Side-chain preferences of a minibinder against a molybdopterin synthase sulfur carrier subunit

The starting design is a 76-residue minibinder that rests its second and third helices against strands and loops of its target, the molybdopterin synthase sulfur carrier subunit from Heyndrickxia. All complexes described here are modeled, and the binding outcomes are predicted from them rather than measured.

Target sequence: MIKVMLFAQLREQVGEAEIKIDAFEGSVKDLLDYLLEKYSLLNIENLMIAVNEEFSPTDTVLQKGDVVALIPPVSGG

Starting design: SNESEKKIAKKRVKILKELVEESPSPYKEPMLYLVRIMERGIEKGMVPASLISGLGAIESLDPELVKRYKELIKNQ

The predicted pose of the binder on its target:
């Protein structure tokens, strides 16, 4: 099982603060592709990604128990 | 230069952390998680990226907290 934490516009588009995915195999890039299709997400370019509290590249391979934070850019006011 | 940026960033994240720790927000825990991501990114030398991304995500959860943070760092 992996846990995906969602922030800002991703949290709003999905409607949840976190997602739990059983038996996921693949990289962060594969995870993003899966989420794009499942939730029909829009405008999710330029994400900052953290795996287990560390900023990580999209080719990072995910393992059981990983926590992935997806941090989109936000315009602050 | 890089060490100077890291020192300033660590001070700023400490201020942000203290505001989050005292916050009554129901989003306190996810904000603390974002602070830890920021701290680790800064330690690895990802200073502008860590500050911008983490602060933006926290602002989406509690814009008033970030407004107070910005006021505090203006007085430095």
């Amino acid at each position: 099982m992996i846990k995906v934490m969602l922030f800002a516009q991703l949290r709003e588009q999905v409607g949840e603060a976190e997602i739990k995915i059983d038996a996921f195999e693949g990289s962060v890039k594969d995870l993003l592709d899966y989420l794009l299709e499942k939730y029909s997400l829009l405008n999710i370019e330029n994400l900052m990604i953290a795996v287990n509290e560390e900023f990580s590249p999209t080719d990072t391979v995910l393992q059981k128990g990983d926590v992935v934070a997806l941090i989109p850019p936000v315009s602050g006011g | 230069s890089n060490e100077s940026e890291k020192k300033i960033a660590k001070k700023r994240v400490k201020i942000l952390k203290e505001l989050v720790e005292e916050s009554p927000s129901p989003y306190k825990e996810p904000m603390l998680y974002l602070v830890r991501i920021m701290e680790r990114g800064i330690e690895k030398g990802m200073v502008p990226a860590s500050l911008i991304s983490g602060l933006g995500a926290i602002e989406s959860l509690d814009p008033e907290l970030v407004k107070r943070y910005k006021e505090l760092i203006k007085n430095q």

On helix 2 of the binder, Tyr33 lies against target Met5 and Glu53, Leu34 against target Phe7 and Ile71, and Ile37 among target Ala50, Glu53, Phe55 and Ile71. Binder Arg36 and Arg40 form salt bridges with target Glu53, and binder Lys44 with target Glu54. In the following loop, Met46 meets target Phe55. From helix 3, Ser53 contacts target Met48, Ala57 and Leu61 touch target Phe7, and Ser60 hydrogen-bonds to the backbone of target Ala8. Each round mutates the running best, initially this design.

1. Lys44Arg leaves predicted affinity about the same and is not kept. This helix 2 residue trades its salt bridge with target Glu54 for a hydrogen bond to the backbone of target Phe55, while binder Tyr33 and Arg40 gain contacts with target Val67 and Glu54, respectively. The gains and the loss may offset each other.

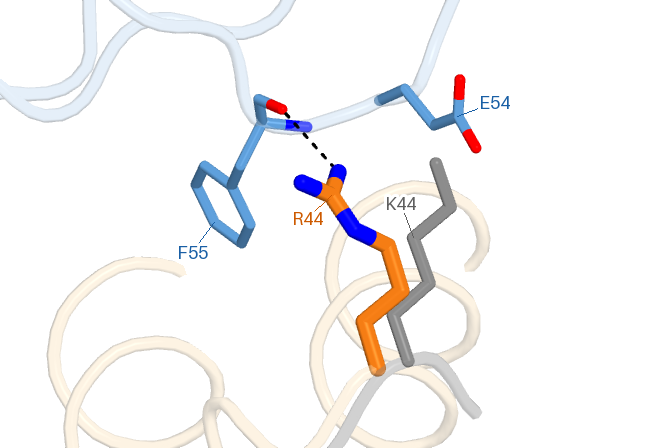
Lys44Arg beside target Glu54 and Phe55, with the old side chain gray, the new one orange and target residues blue. Dashes in these pictures mark polar contacts in a single prediction; only those that persist from model to model count as bonds in the text.

2. With Pro30Leu, Arg36His and Lys44His, predicted affinity falls sharply. The variant cannot be placed reliably on the target. Pro30 only grazes target Phe7, but the other two original residues form salt bridges that histidine, mostly uncharged at neutral pH, would probably not sustain. No single mutation can be blamed.

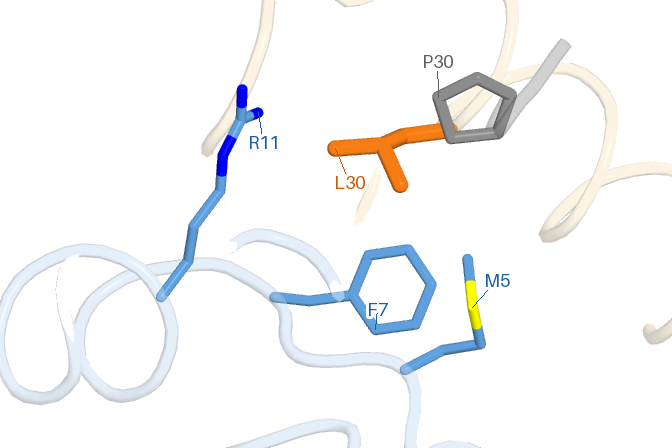
Pro30Leu with target Met5, Phe7 and Arg11.

3. Arg36Glu alone is predicted to bind far more weakly. No dependable pose emerges. A carboxylate replaces a positive group paired with target Glu53, so attraction probably turns into repulsion.

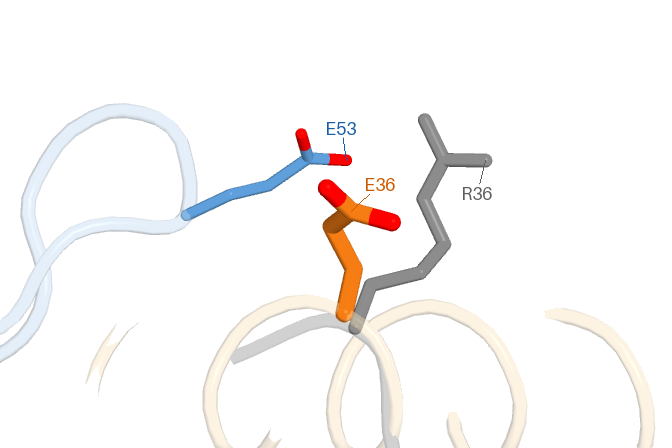
Arg36Glu with target Glu53.

4. Ile52Arg makes little difference to the calculation and is dropped. The helix 3 isoleucine has no persistent target contact, and arginine merely brushes target Val74 and Gly77, which suggests a peripheral position.

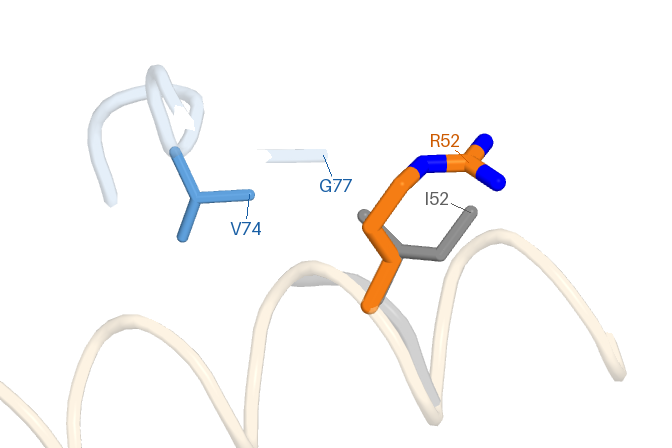
Ile52Arg with target Val74 and Gly77.

5. The combination of Arg36His, Arg40Leu and Gly56Ile is strongly disfavored by the calculation. Its placement is uncertain, but removing both arginines that pair with target Glu53 is a plausible cause. Added bulk at binder position 56, close to target Val74, could also contribute.

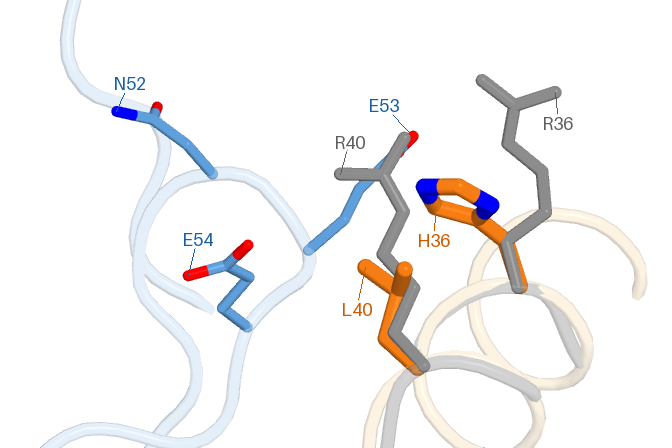
Arg40Leu and Arg36His, overlaid on the earlier design's pose, with target Asn52, Glu53 and Glu54.

6. After Glu59Ala, predicted affinity is essentially unchanged, and the running best stands. Neither side chain holds a steady contact with the target, so this helix 3 charge appears dispensable.

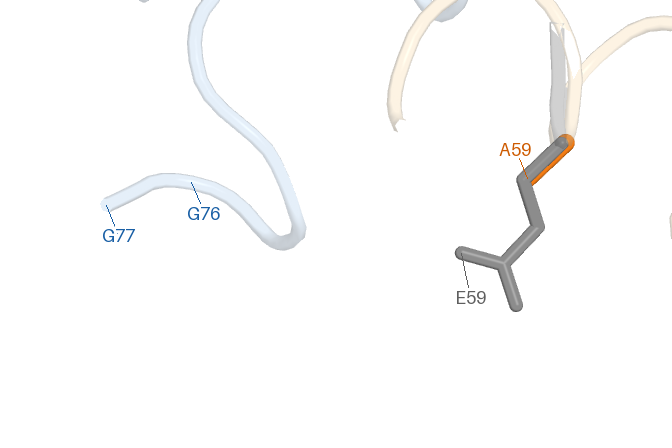
Glu59Ala with target Gly76 and Gly77.

7. Leu61Tyr is inferior by the score. Tyrosine retains the contact with target Phe7 and reaches target Arg11, but binder Ala57 loses that phenylalanine and binder Ser60 loses its hydrogen bond to target Ala8. The larger ring may disturb the seating of helix 3.

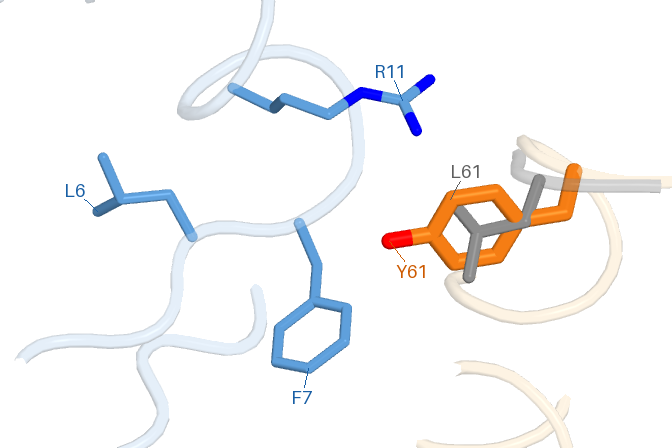
Leu61Tyr with target Leu6, Phe7 and Arg11.

8. For Leu34Met, Arg36Met and Glu59Asp together, predicted affinity is much lower. The model yields no trustworthy arrangement. Methionine cannot replace the salt bridge from binder Arg36 to target Glu53, which fits the earlier losses, although reshaping the side chain against target Phe7 and Ile71 may also matter.

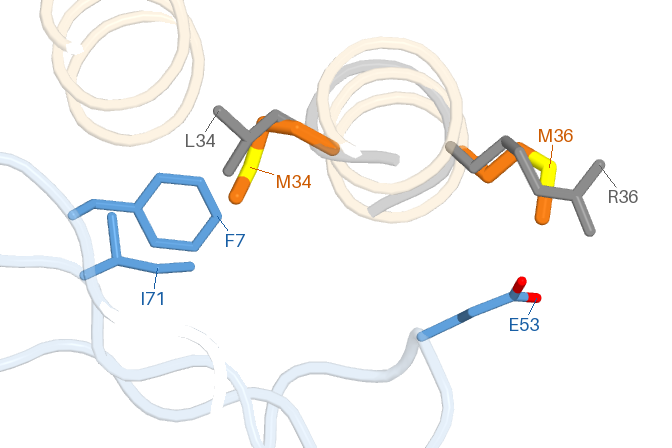
Leu34Met and Arg36Met with target Phe7, Glu53 and Ile71.

9. Tyr33Leu, Gly41Ser and Met46Gln are jointly neutral by the score, so the starting design remains the running best. Leucine preserves the contacts with target Met5 and Glu53, suggesting that no ring is needed there. Gln46 largely withdraws from target Phe55, while binder Ser41 and Ser50 come against it, perhaps in compensation.

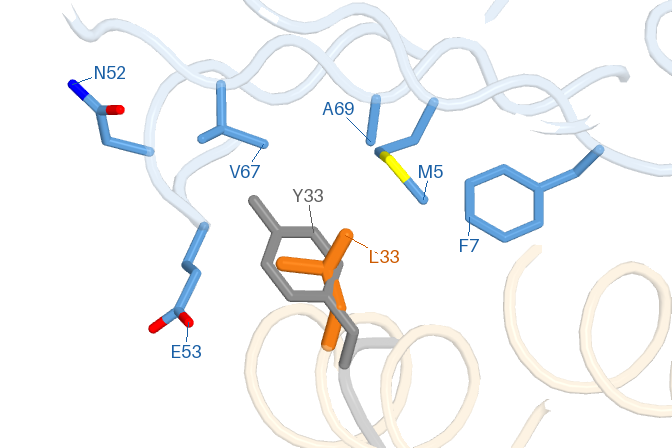
Tyr33Leu with target residues including Met5, Glu53 and Val67.

10. With Tyr27Asp, Arg40Lys and Ser53Thr, predicted affinity rises, and all three enter the running best. In a binder loop, Asp27 forms a salt bridge with target Arg11, which tyrosine scarcely reaches. Lys40 maintains the bridge to target Glu53. Thr53, one methyl group larger than serine, keeps target Met48 and adds target Phe55 and Ile71, while binder Tyr33 gains target Val67. The new charge pair and fuller nonpolar packing are both plausible causes, but neither is tested alone.

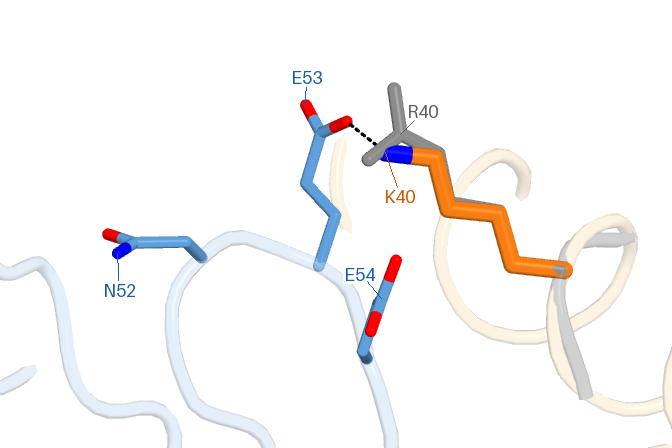
Arg40Lys with target Asn52, Glu53 and Glu54.

11. The variant carrying Pro30Ala, Leu34Gln and Ile37Ala is predicted to bind much more weakly than the new running best. It finds no well-defined position on the target. Making Leu34 polar and shortening Ile37 probably strips hydrophobic cover from target Phe7, Ile71, Ala50 and Phe55, although the three effects cannot be separated.

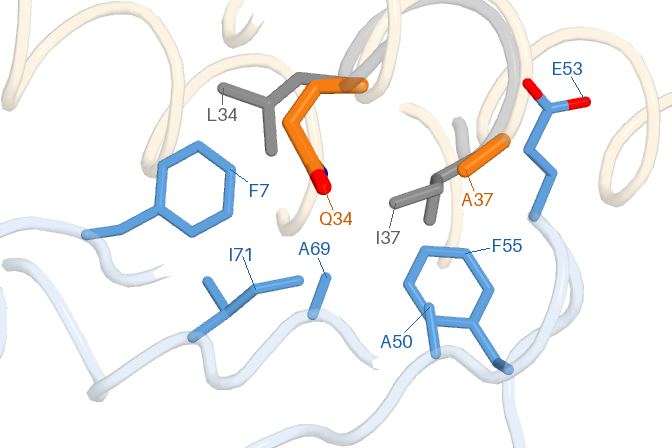
Ile37Ala and Leu34Gln with target residues including Phe7, Ala50, Phe55 and Ile71.

12. Pro24Thr, Pro30Arg and Ser60Ala leave predicted affinity about level and are not retained. Binder position 24 stays out of contact. Arg30 hydrogen-bonds to the backbones of target Leu6 and Ala17 and lies against target Phe7, but approaches the like charge of target Arg11. Ala60 barely reaches target Ala8, and binder Tyr33 and Ala57 lose contacts, possibly cancelling the gains.

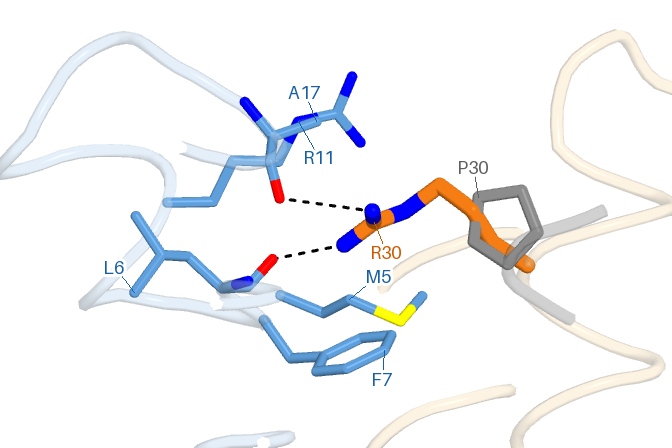
Pro30Arg with target residues including Leu6, Phe7, Arg11 and Ala17.

13. Thr53Trp is disfavored by the calculation. Tryptophan keeps target Met48 and Ile71 and spreads onto target Asn46, Leu47, Pro72 and Pro73, but gives up target Phe55. A compact side chain may simply fit this site better, despite touching fewer residues.

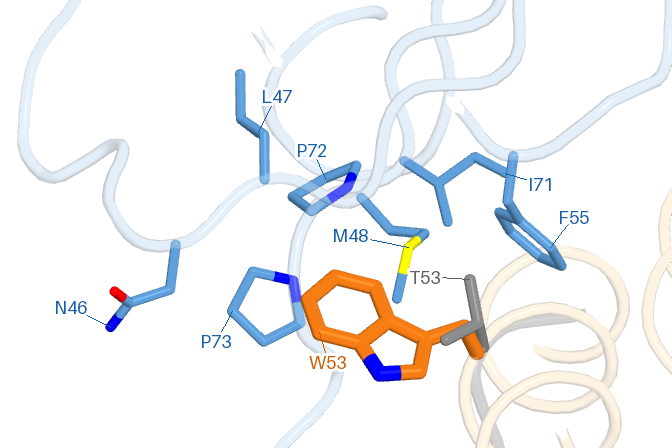
Thr53Trp with target residues including Met48, Phe55, Ile71 and Pro72.

14. Lys44Arg, now made on the updated running best, again leaves predicted affinity much as it is, and lysine stays. As in round 1, a backbone hydrogen bond to target Phe55 replaces the salt bridge with target Glu54, apparently an even exchange.

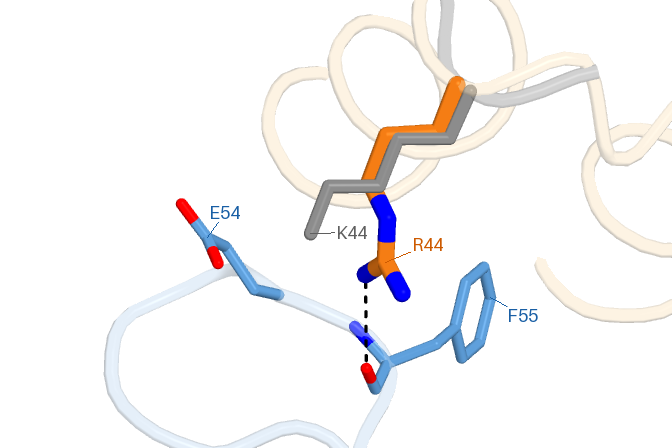
Lys44Arg with target Glu54 and Phe55.

15. Glu59Asn is neither favored nor disfavored by the calculation and is set aside. Like glutamate and alanine, asparagine makes no lasting target contact from this position.

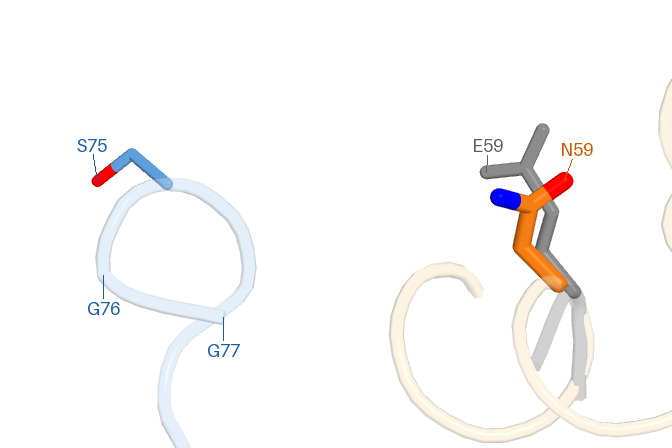
Glu59Asn with target Ser75, Gly76 and Gly77.

16. Tyr33Thr is predicted to bind more tightly and joins the running best. Tyrosine contacts target Met5, Glu53 and Val67 and hydrogen-bonds to the backbone of that glutamate, whereas threonine keeps only Met5. The contacts do not explain the improvement.

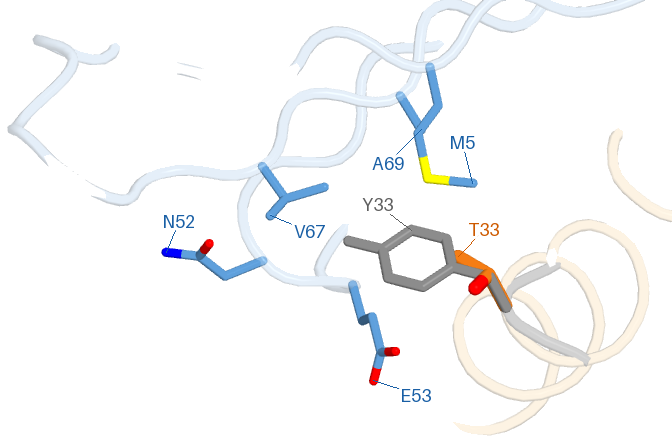
Tyr33Thr with target residues including Met5, Glu53 and Val67.

17. Ser50Ala produces no appreciable shift in predicted affinity and is not adopted. On helix 3, alanine sits more fully against target Phe55 than serine does, but the added contact seems too small to matter.

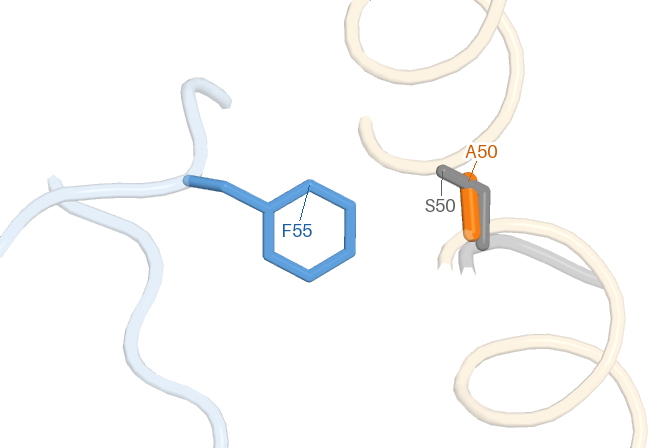
Ser50Ala with target Phe55.

The best design overall is that of round 16, carrying Tyr27Asp, Tyr33Thr, Arg40Lys and Ser53Thr. Its predicted affinity is far higher than that of the starting design, and its interface is modeled with confidence.

Final design: SNESEKKIAKKRVKILKELVEESPSPDKEPMLTLVRIMEKGIEKGMVPASLITGLGAIESLDPELVKRYKELIKNQ

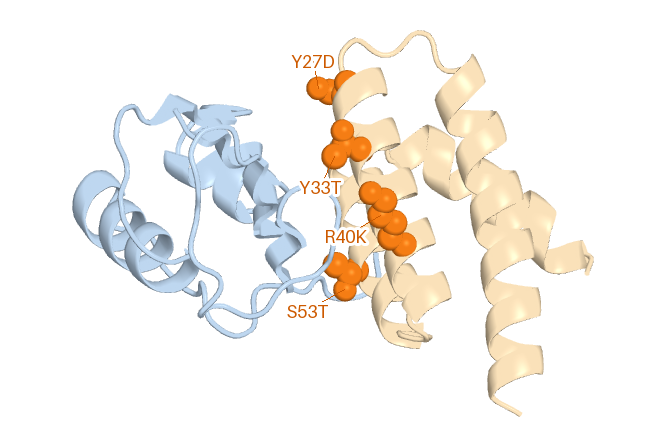
The final complex, with the target pale blue, the binder pale orange and side chains that differ from the start as orange spheres.

Against this target, the predictions favor a hydrophobic center bordered by complementary charges. Binder Leu34 and Ile37 cover target Phe7, Ile71, Ala50 and Phe55, supported by binder Pro30, Met46, Ala57 and Leu61. Target Glu53 is best met by arginine at binder position 36 and a positive side chain at 40. Every variant lacking Arg36 fares far worse, although only the charge reversal is tested alone. Threonine is favored over tyrosine at binder position 33. An aspartate at 27, facing target Arg11, and a compact threonine at 53, against target Met48, Phe55 and Ile71, are favored as part of a set with binder Lys40.

The predictions argue against acidic or neutral replacements opposite target Glu53, against making the central nonpolar pair smaller and more polar, and against large aromatic rings at binder positions 53 and 61. Binder position 44 accepts lysine or arginine, and the single mutations tried at 50, 52 and 59 change little. Reaching more target residues does not by itself raise predicted affinity.